# A nanobody for alpha/beta-tubulin-N-acetyltransferase 9

Our target was vertebrate alpha/beta-tubulin-N-acetyltransferase 9: MRLNQNTLLLGKKVVLVPYTSEHVPRYHEWMKSEELQRLTASEPLTLEQEYAMQRSWREDADKCTFIVLDAEKWQAQPGTTEESCMVGDVNLFLTDLEDPTLGEIEVMIAEPSCRGKGLGTEAVLAMLSYGGDPQTDSE

Our starting binder was this nanobody, numbered sequentially along its chain: QWQLVESGGGLVQAGGSLRLSCTASGFAIGRVTTGWYRQTAGNEREWVAFIFTRGRTDYADSVKGRFTISRDNAKNTVYLQMNSLKPEDTAVYYCAAFRDKRHGVSWGQGTPVTVSS

Co-folded model of the target and the binder:
Amino acid sequence: MRLNQNTLLLGKKVVLVPYTSEHVPRYHEWMKSEELQRLTASEPLTLEQEYAMQRSWREDADKCTFIVLDAEKWQAQPGTTEESCMVGDVNLFLTDLEDPTLGEIEVMIAEPSCRGKGLGTEAVLAMLSYGGDPQTDSE
Amino acid sequence: QWQLVESGGGLVQAGGSLRLSCTASGFAIGRVTTGWYRQTAGNEREWVAFIFTRGRTDYADSVKGRFTISRDNAKNTVYLQMNSLKPEDTAVYYCAAFRDKRHGVSWGQGTPVTVSS
């Protein structure tokens, strides 16, 4: 059971949605980029391994991953897919499951045209607000 | 330095059994998802089984009911018990540790398994 399975977080410029298997193909395309691999100190994975990594994170209680969507694109047309609006991710790594304020946040804005526009800052702020009340479990 | 070392491969008759071991160093094996992949020449590595940090297991359809993955945290070792082996199980078997989305997957060097008909 994942901490964020049914959670959607709204920022002014971004929407944070839970990381699911539907996002993996687009995420995998980002991670083929040697530039992103260097900027994030990431190693390349095959598509199958990317799906396997998503399953690993789904099962892990101390990790919480949201996909960052461009809010303007997401709201622009009915029927727009999350994949077409994806710009990055934000991850919360919990040090203590009983106190989610004890953790680390990592953010990546993968789309080059979306960098430098404050989207990463808004994603971190939304995640910090979520992390401040993660044991509320009011699902 | 994350290192994984596989052992236990070899030649076995169809219908037989083998137990593979993978010993980790540089990290605690129970803190990450670990598992087994296998590879035949000219093909991509094929997933076989996972054991997740909380102990749940998952298997490829082709091995369900025949293979069992397990973990001994005190020995820092993950195992693959392979029963009712078939010639199509012939492959090099690789241990894998799923570090995280940024650092990817750590691999062992592989242990060959040959199942003769």

Keep in mind that the structures were modeled, and every effect on binding was predicted rather than measured.

## 1. p.Phe98Tyr and p.Lys101Asp

We began with two changes in the binder's CDR3 loop, p.Phe98Tyr and p.Lys101Asp, and the predicted outcome for binding was a decline. One added a hydroxyl and the other reversed a charge. Neither the starting design nor the mutant could be placed reliably on the target, so contacts offered no explanation.

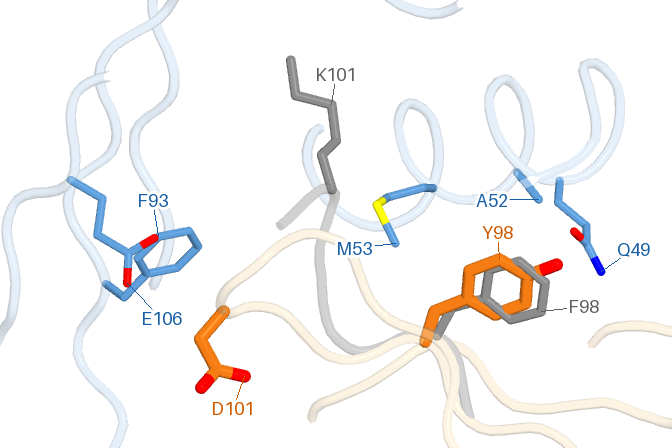
p.Phe98Tyr and p.Lys101Asp, with the old binder laid onto the new pose: old side chains gray, new ones orange, and target residues, including Met53, Phe93 and Glu106, blue. Only one of the repeated predictions is pictured each time, with dashes for its possible hydrogen bonds; only those that persist from model to model count as bonds in the text.

## 2. p.Arg102Val and p.His103Val

Together, p.Arg102Val and p.His103Val made the nanobody bind worse in the prediction. Two polar CDR3 side chains became small and hydrophobic, but again there was no trustworthy pose to interpret. The starting design remained the parent sequence.

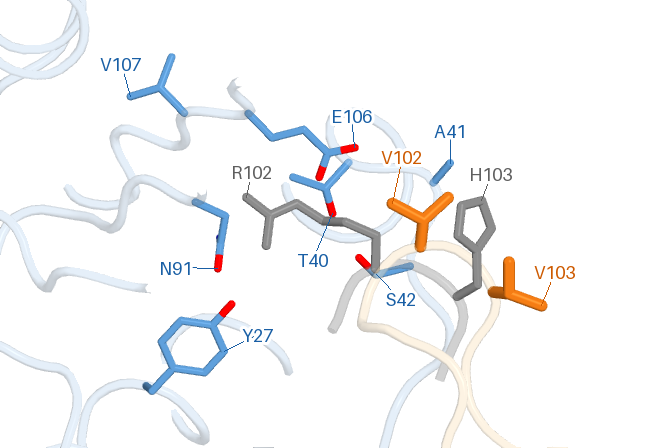
p.Arg102Val and p.His103Val near target Tyr27, Ser42 and Glu106.

## 3. p.Arg54Ser

Now, p.Arg54Ser in CDR2 was worth a look, because it improved predicted binding. A credible pose emerged, although the serine made no consistent contact with the target. Perhaps the benefit came from removing a bulky, charged side chain. This mutant became the parent sequence.

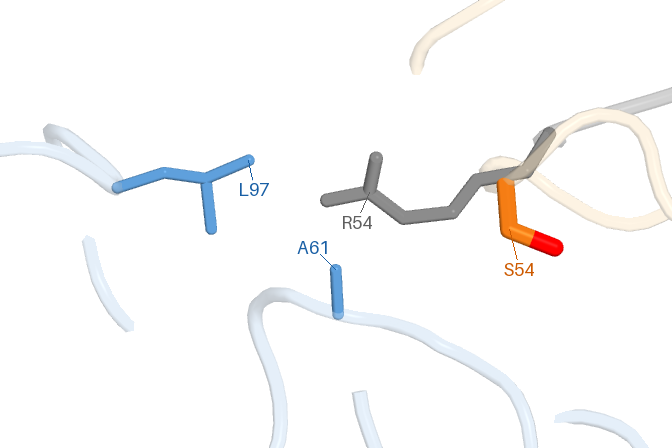
p.Arg54Ser near target Ala61 and Leu97.

## 4. p.Phe98Tyr

When p.Phe98Tyr was applied alone, binding was expected to persist about unchanged. The phenylalanine had rested against target Ala52 and Met53, while the tyrosine met Leu45 and Met53 in a shifted pose. Binder Arg31 gained a salt bridge to target Asp62, but binder Thr33 lost its hydrogen bond to target Ser56. Gains and losses may have canceled, and Phe98 stayed.

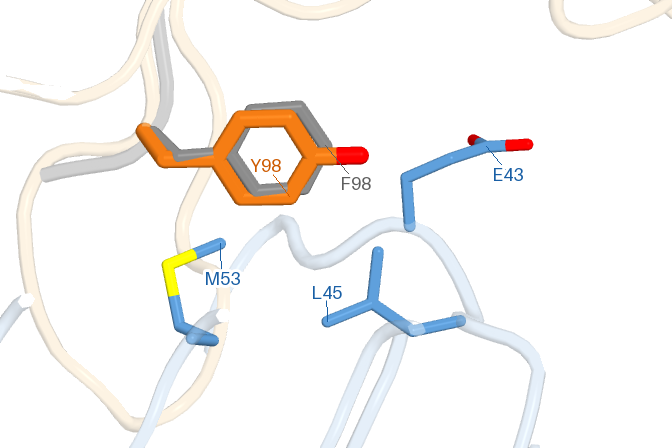
p.Phe98Tyr near target Glu43, Leu45 and Met53, with the old binder laid onto the new pose.

## 5. p.Thr33Asn

In CDR1, p.Thr33Asn was predicted to give a far looser binder than the parent sequence. The threonine had both touched and hydrogen-bonded to target Ser56, and with asparagine the whole pose became uncertain. Asparagine is polar too, so the threonine's shape probably mattered. It was retained.

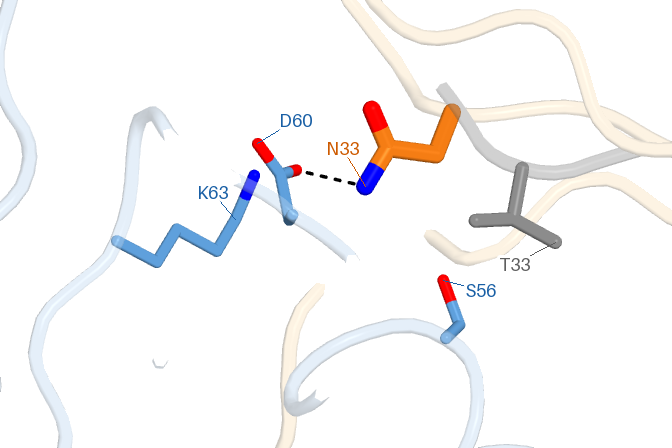
p.Thr33Asn near target Ser56, Asp60 and Lys63.

## 6. p.Phe52Tyr and p.His103Arg

Next came p.Phe52Tyr in CDR2 and p.His103Arg in CDR3, and the computed outcome was an improvement. Binder Tyr52 kept the ring's contacts with target Ser56 and Glu59, adding packing and a hydrogen bond to Arg55.

Where binder His103 had only grazed the target, arginine lay against target Tyr27, Met31, Ser42 and Trp57, paired backbones with Glu43, and formed a salt bridge with Glu50. A long side chain with a positive tip seemed to suit that partly hydrophobic, partly acidic site. Binder Arg102 lost its salt bridge to target Asp89. Both changes were carried forward, sharing the credit.

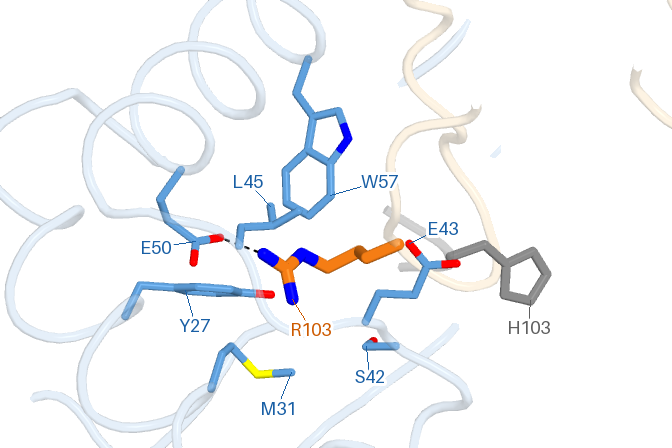
p.His103Arg among target Tyr27, Met31, Glu50 and Trp57.

## 7. p.Arg103Lys

The change p.Arg103Lys made the modeled nanobody bind worse. Lysine kept the charge but merely brushed target Ser42 and Glu43, giving up arginine's packing and its salt bridge to target Glu50. So charge alone was apparently insufficient, and arginine's reach and flat guanidinium group probably counted. Arginine stayed.

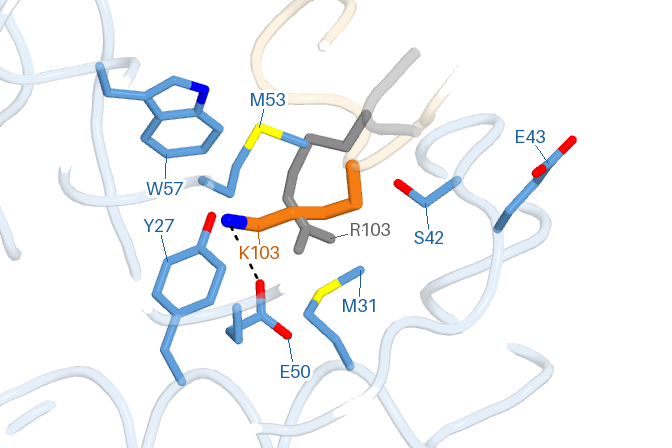
p.Arg103Lys near target Ser42, Glu43, Glu50 and Trp57.

## 8. p.Tyr52Ile

Back in CDR2, p.Tyr52Ile deserved a look, because it severely impaired predicted binding. The tyrosine had lain across Arg55, Ser56 and Glu59 on a target helix, and without it no dependable pose remained. A shorter, branched side chain presumably could not cover that surface as a ring did. The change was dropped.

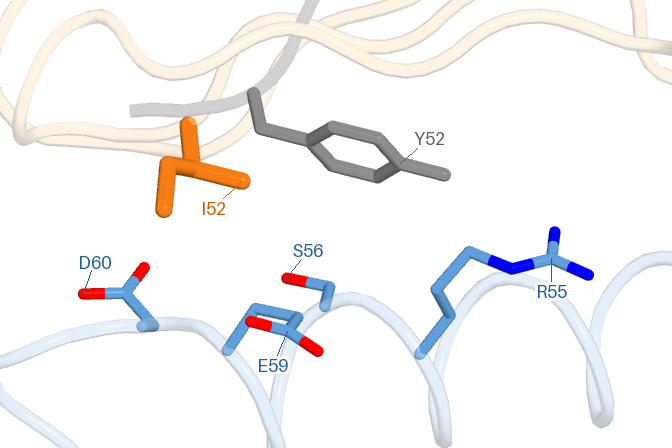
p.Tyr52Ile near target Arg55, Ser56 and Glu59.

## 9. p.Lys101Arg and p.Gly104Ser

When p.Lys101Arg and p.Gly104Ser were applied to CDR3, binding was expected to strengthen. The lysine had touched target Phe93 and paired with Glu104; arginine did both and also reached Glu106, plausibly because its broad tip could span two carboxylates. Binder Ser104 settled against target Glu43, which glycine had hardly met.

Nearby, binder Asp100 traded a salt bridge with target Lys63 for hydrogen bonds to target Ser56 and Trp57. Neither change was tested alone, and both entered the parent sequence.

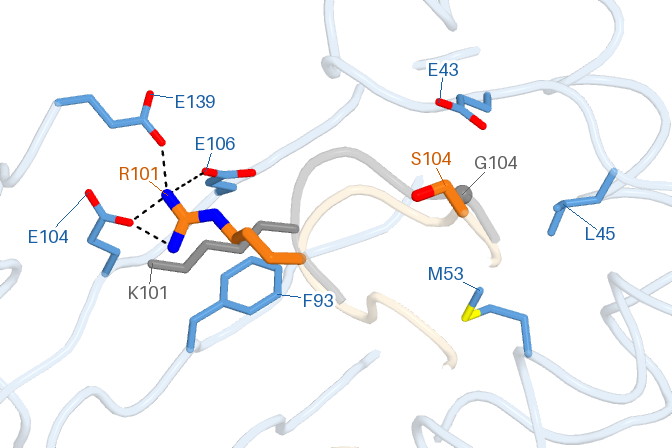
p.Lys101Arg and p.Gly104Ser near target Glu43, Phe93, Glu104 and Glu106.

## 10. p.Thr33Ile and p.Thr53Arg

The pair p.Thr33Ile and p.Thr53Arg was predicted to make a much looser binder. In CDR2, Arg53 formed new salt bridges with target Asp60 and Asp62, but also approached the positive Lys63. In CDR1, Ile33 touched target Ala52 and Ser56 without the old hydrogen bond, while binder Tyr52 slipped off target Ser56 and Glu59. Those costs may have outweighed the new salt bridges, and neither change was kept.

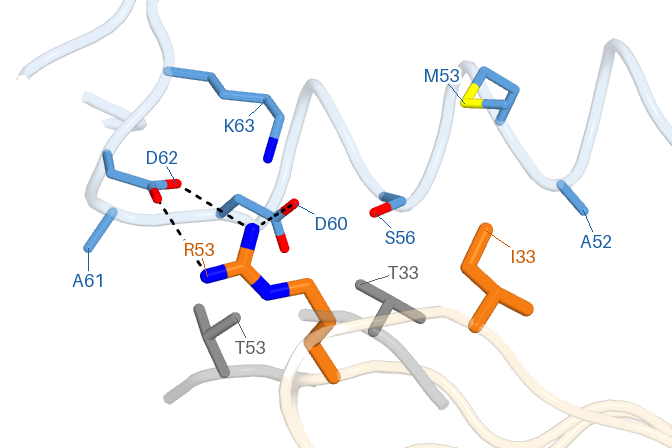
p.Thr33Ile and p.Thr53Arg near target Ser56, Asp60, Asp62 and Lys63.

## 11. p.Arg56Ser

A single change was made in CDR2, p.Arg56Ser, and predicted binding declined. The arginine had sat near a like charge, target Arg2, while forming a salt bridge with target Glu59. Serine scarcely reached Glu59, and binder Arg101 also lost its bridge to target Glu106. The attraction was apparently worth the repulsion, and Arg56 remained.

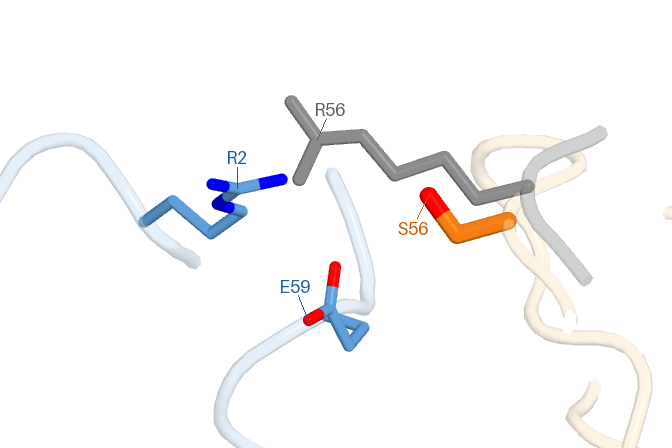
p.Arg56Ser near target Arg2 and Glu59.

## 12. p.Val105Ile

In CDR3, p.Val105Ile made the nanobody bind better in the prediction. Valine had only skimmed target Leu45 and Met53, whereas isoleucine fitted against Leu45 and Gln49. One extra carbon may have closed a gap. Binder Asp100 also gained packing against target Ser56 and Asp60, and this mutant became the parent sequence.

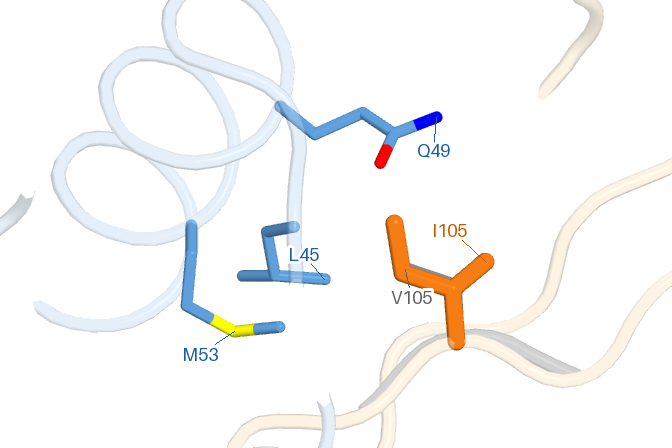
p.Val105Ile near target Leu45, Gln49 and Met53.

## 13. p.Arg102Lys, p.Arg103Val and p.Ile105Tyr

The CDR3 trio p.Arg102Lys, p.Arg103Val and p.Ile105Tyr merited attention, because it sharply weakened computed binding. The mutant had no reliable pose and was set aside. Losing Arg103 was a natural suspect, since valine could not replace its salt bridge to target Glu50. But tyrosine might also have crowded target Leu45 and Gln49, and we could not separate the effects.

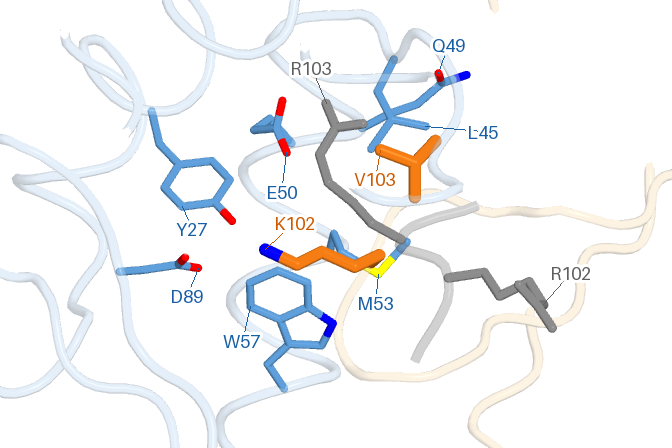
p.Arg102Lys and p.Arg103Val near target Glu50, Trp57 and Asp89, with the mutant laid onto the earlier pose.

## 14. p.Tyr52Phe, p.Arg101Met and p.Ile105Leu

When p.Tyr52Phe, p.Arg101Met and p.Ile105Leu were applied, binding was expected to weaken greatly. Binder Phe52 preserved the ring's packing. Binder Met101 still touched target Phe93 but lost the salt bridges to Glu104 and Glu106, and binder Leu105 kept target Gln49 while losing Leu45. Both charge and fit could have contributed, and the parent sequence stood.

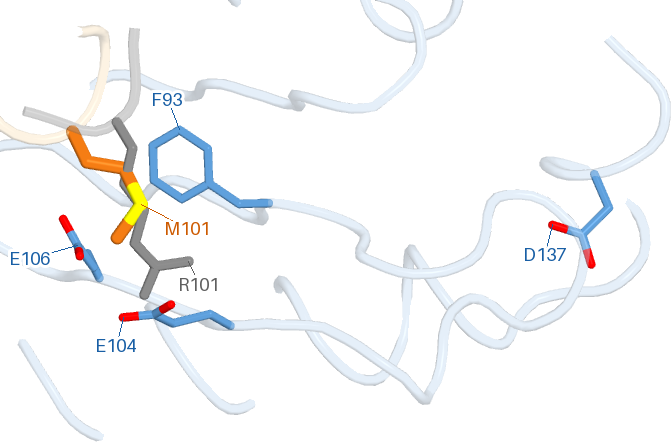
p.Arg101Met near target Phe93, Glu104 and Glu106.

## 15. p.Phe50Asp and p.Arg103Phe

Relative to the parent sequence, p.Phe50Asp with p.Arg103Phe gave a far looser predicted binder. In CDR2, Asp50 exchanged packing against target Ala52 for a salt bridge to target Arg55, but binder Asp58 lost its own bridge to that residue. Binder Tyr37, in the framework, also let go of target Glu48.

In CDR3, Phe103 still met target Ser42, Glu43 and Trp57, but lost Met31, Leu45 and the Glu50 salt bridge. A ring seemed only a partial substitute for arginine. Both changes were discarded.

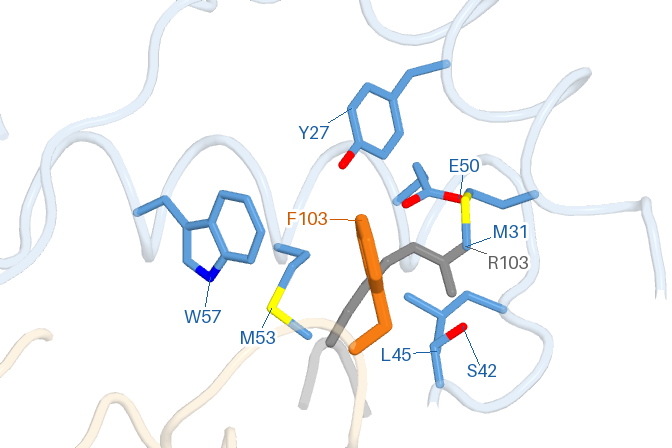
p.Arg103Phe among target Met31, Ser42, Glu50 and Trp57.

## 16. p.Asp100Ser and p.Ser104Trp

Two changes were made in CDR3, p.Asp100Ser and p.Ser104Trp, and the predicted outcome was a steep decline. The aspartate had hydrogen-bonded to target Ser56 and Trp57, and the small Ser104 had sat against target Glu43. The mutant could not be placed with confidence, so lost bonds and excess bulk were only possible explanations. Neither change survived.

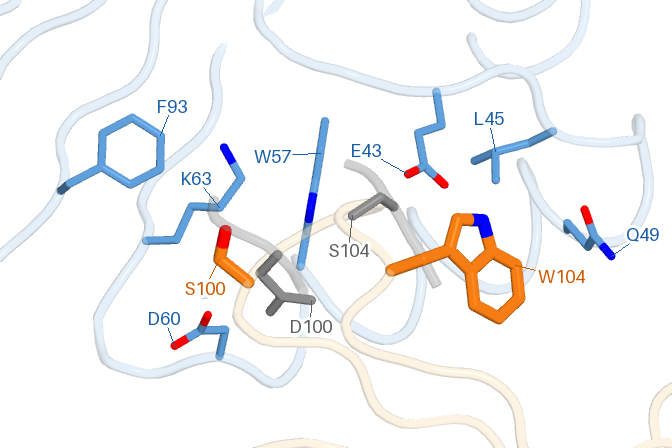
p.Asp100Ser and p.Ser104Trp near target Glu43, Trp57 and Asp60, with the mutant laid onto the earlier pose.

## 17. p.Phe50Met, p.Thr53Ser and p.Arg102Thr

Together, p.Phe50Met, p.Thr53Ser and p.Arg102Thr made the modeled nanobody bind better. Binder Met50 preserved the hydrophobic contact with target Ala52. Binder Ser53 hydrogen-bonded to the backbone of target Glu59, which threonine had only grazed, while binder position 102 stayed at the fringe of the interface. All three were carried forward.

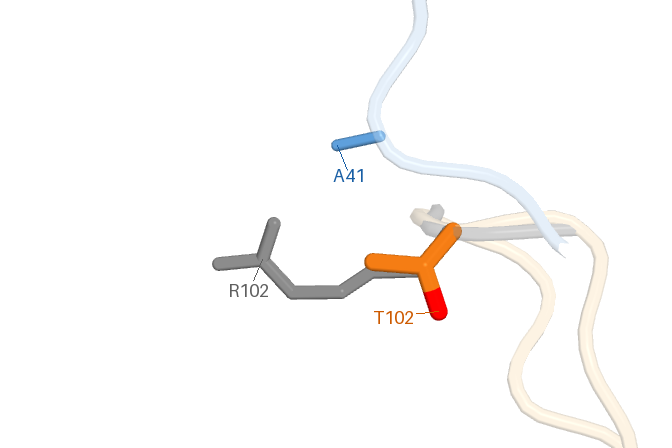
p.Arg102Thr near target Ala41.

## 18. p.Thr102Arg

The reversal p.Thr102Arg was worth a look, because it hardly moved predicted binding. Either side chain just brushed target Ala41, Ser42 and Glu43. That suggested the preceding gain had come from binder Met50, Ser53 or both. Threonine stayed.

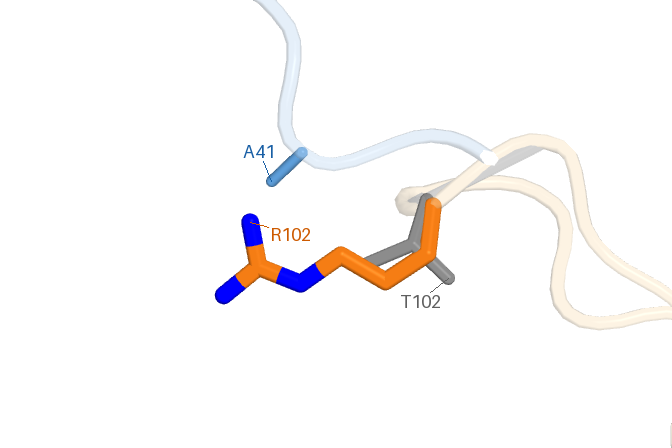
p.Thr102Arg near target Ala41.

## What this target wanted

The best design was mutant 17, with a confidently modeled interface and far better predicted binding than the start: QWQLVESGGGLVQAGGSLRLSCTASGFAIGRVTTGWYRQTAGNEREWVAMIYSSGRTDYADSVKGRFTISRDNAKNTVYLQMNSLKPEDTAVYYCAAFRDRTRSISWGQGTPVTVSS

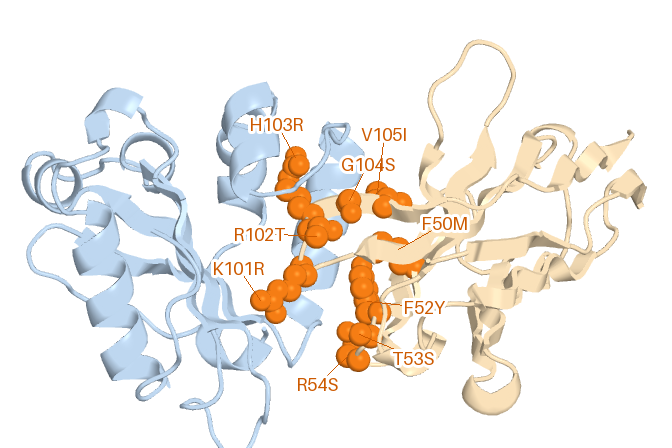
The whole final complex, with the target pale blue, the binder pale orange, and side chains that differ from the start as orange spheres.

So what did the predictions favor? In the binder's CDR3, they favored arginine where hydrophobic surface adjoined acidic residues: Arg103 at target Met31, Trp57 and Glu50, and Arg101 at target Phe93, Glu104 and Glu106. Around those, they favored a hydrogen-bonding Asp100, a small Ser104, and Ile105 against target Leu45.

Facing the target helix around Ser56, the preferred binder offered Thr33, aromatic rings at 52 and 98, a hydrophobic side chain at 50, serines at 53 and 54, and Arg56 to pair with target Glu59. Binder position 102 accepted threonine or arginine.

The predictions argued against replacing the binder's Thr33, Arg56 or Arg103, or removing its ring at 52. Preferences at 50, 53, 100, 101 and 104 were less certain, because those positions only ever changed alongside others. And mutants that gained salt bridges while giving up established packing and hydrogen bonds were predicted to fare far worse.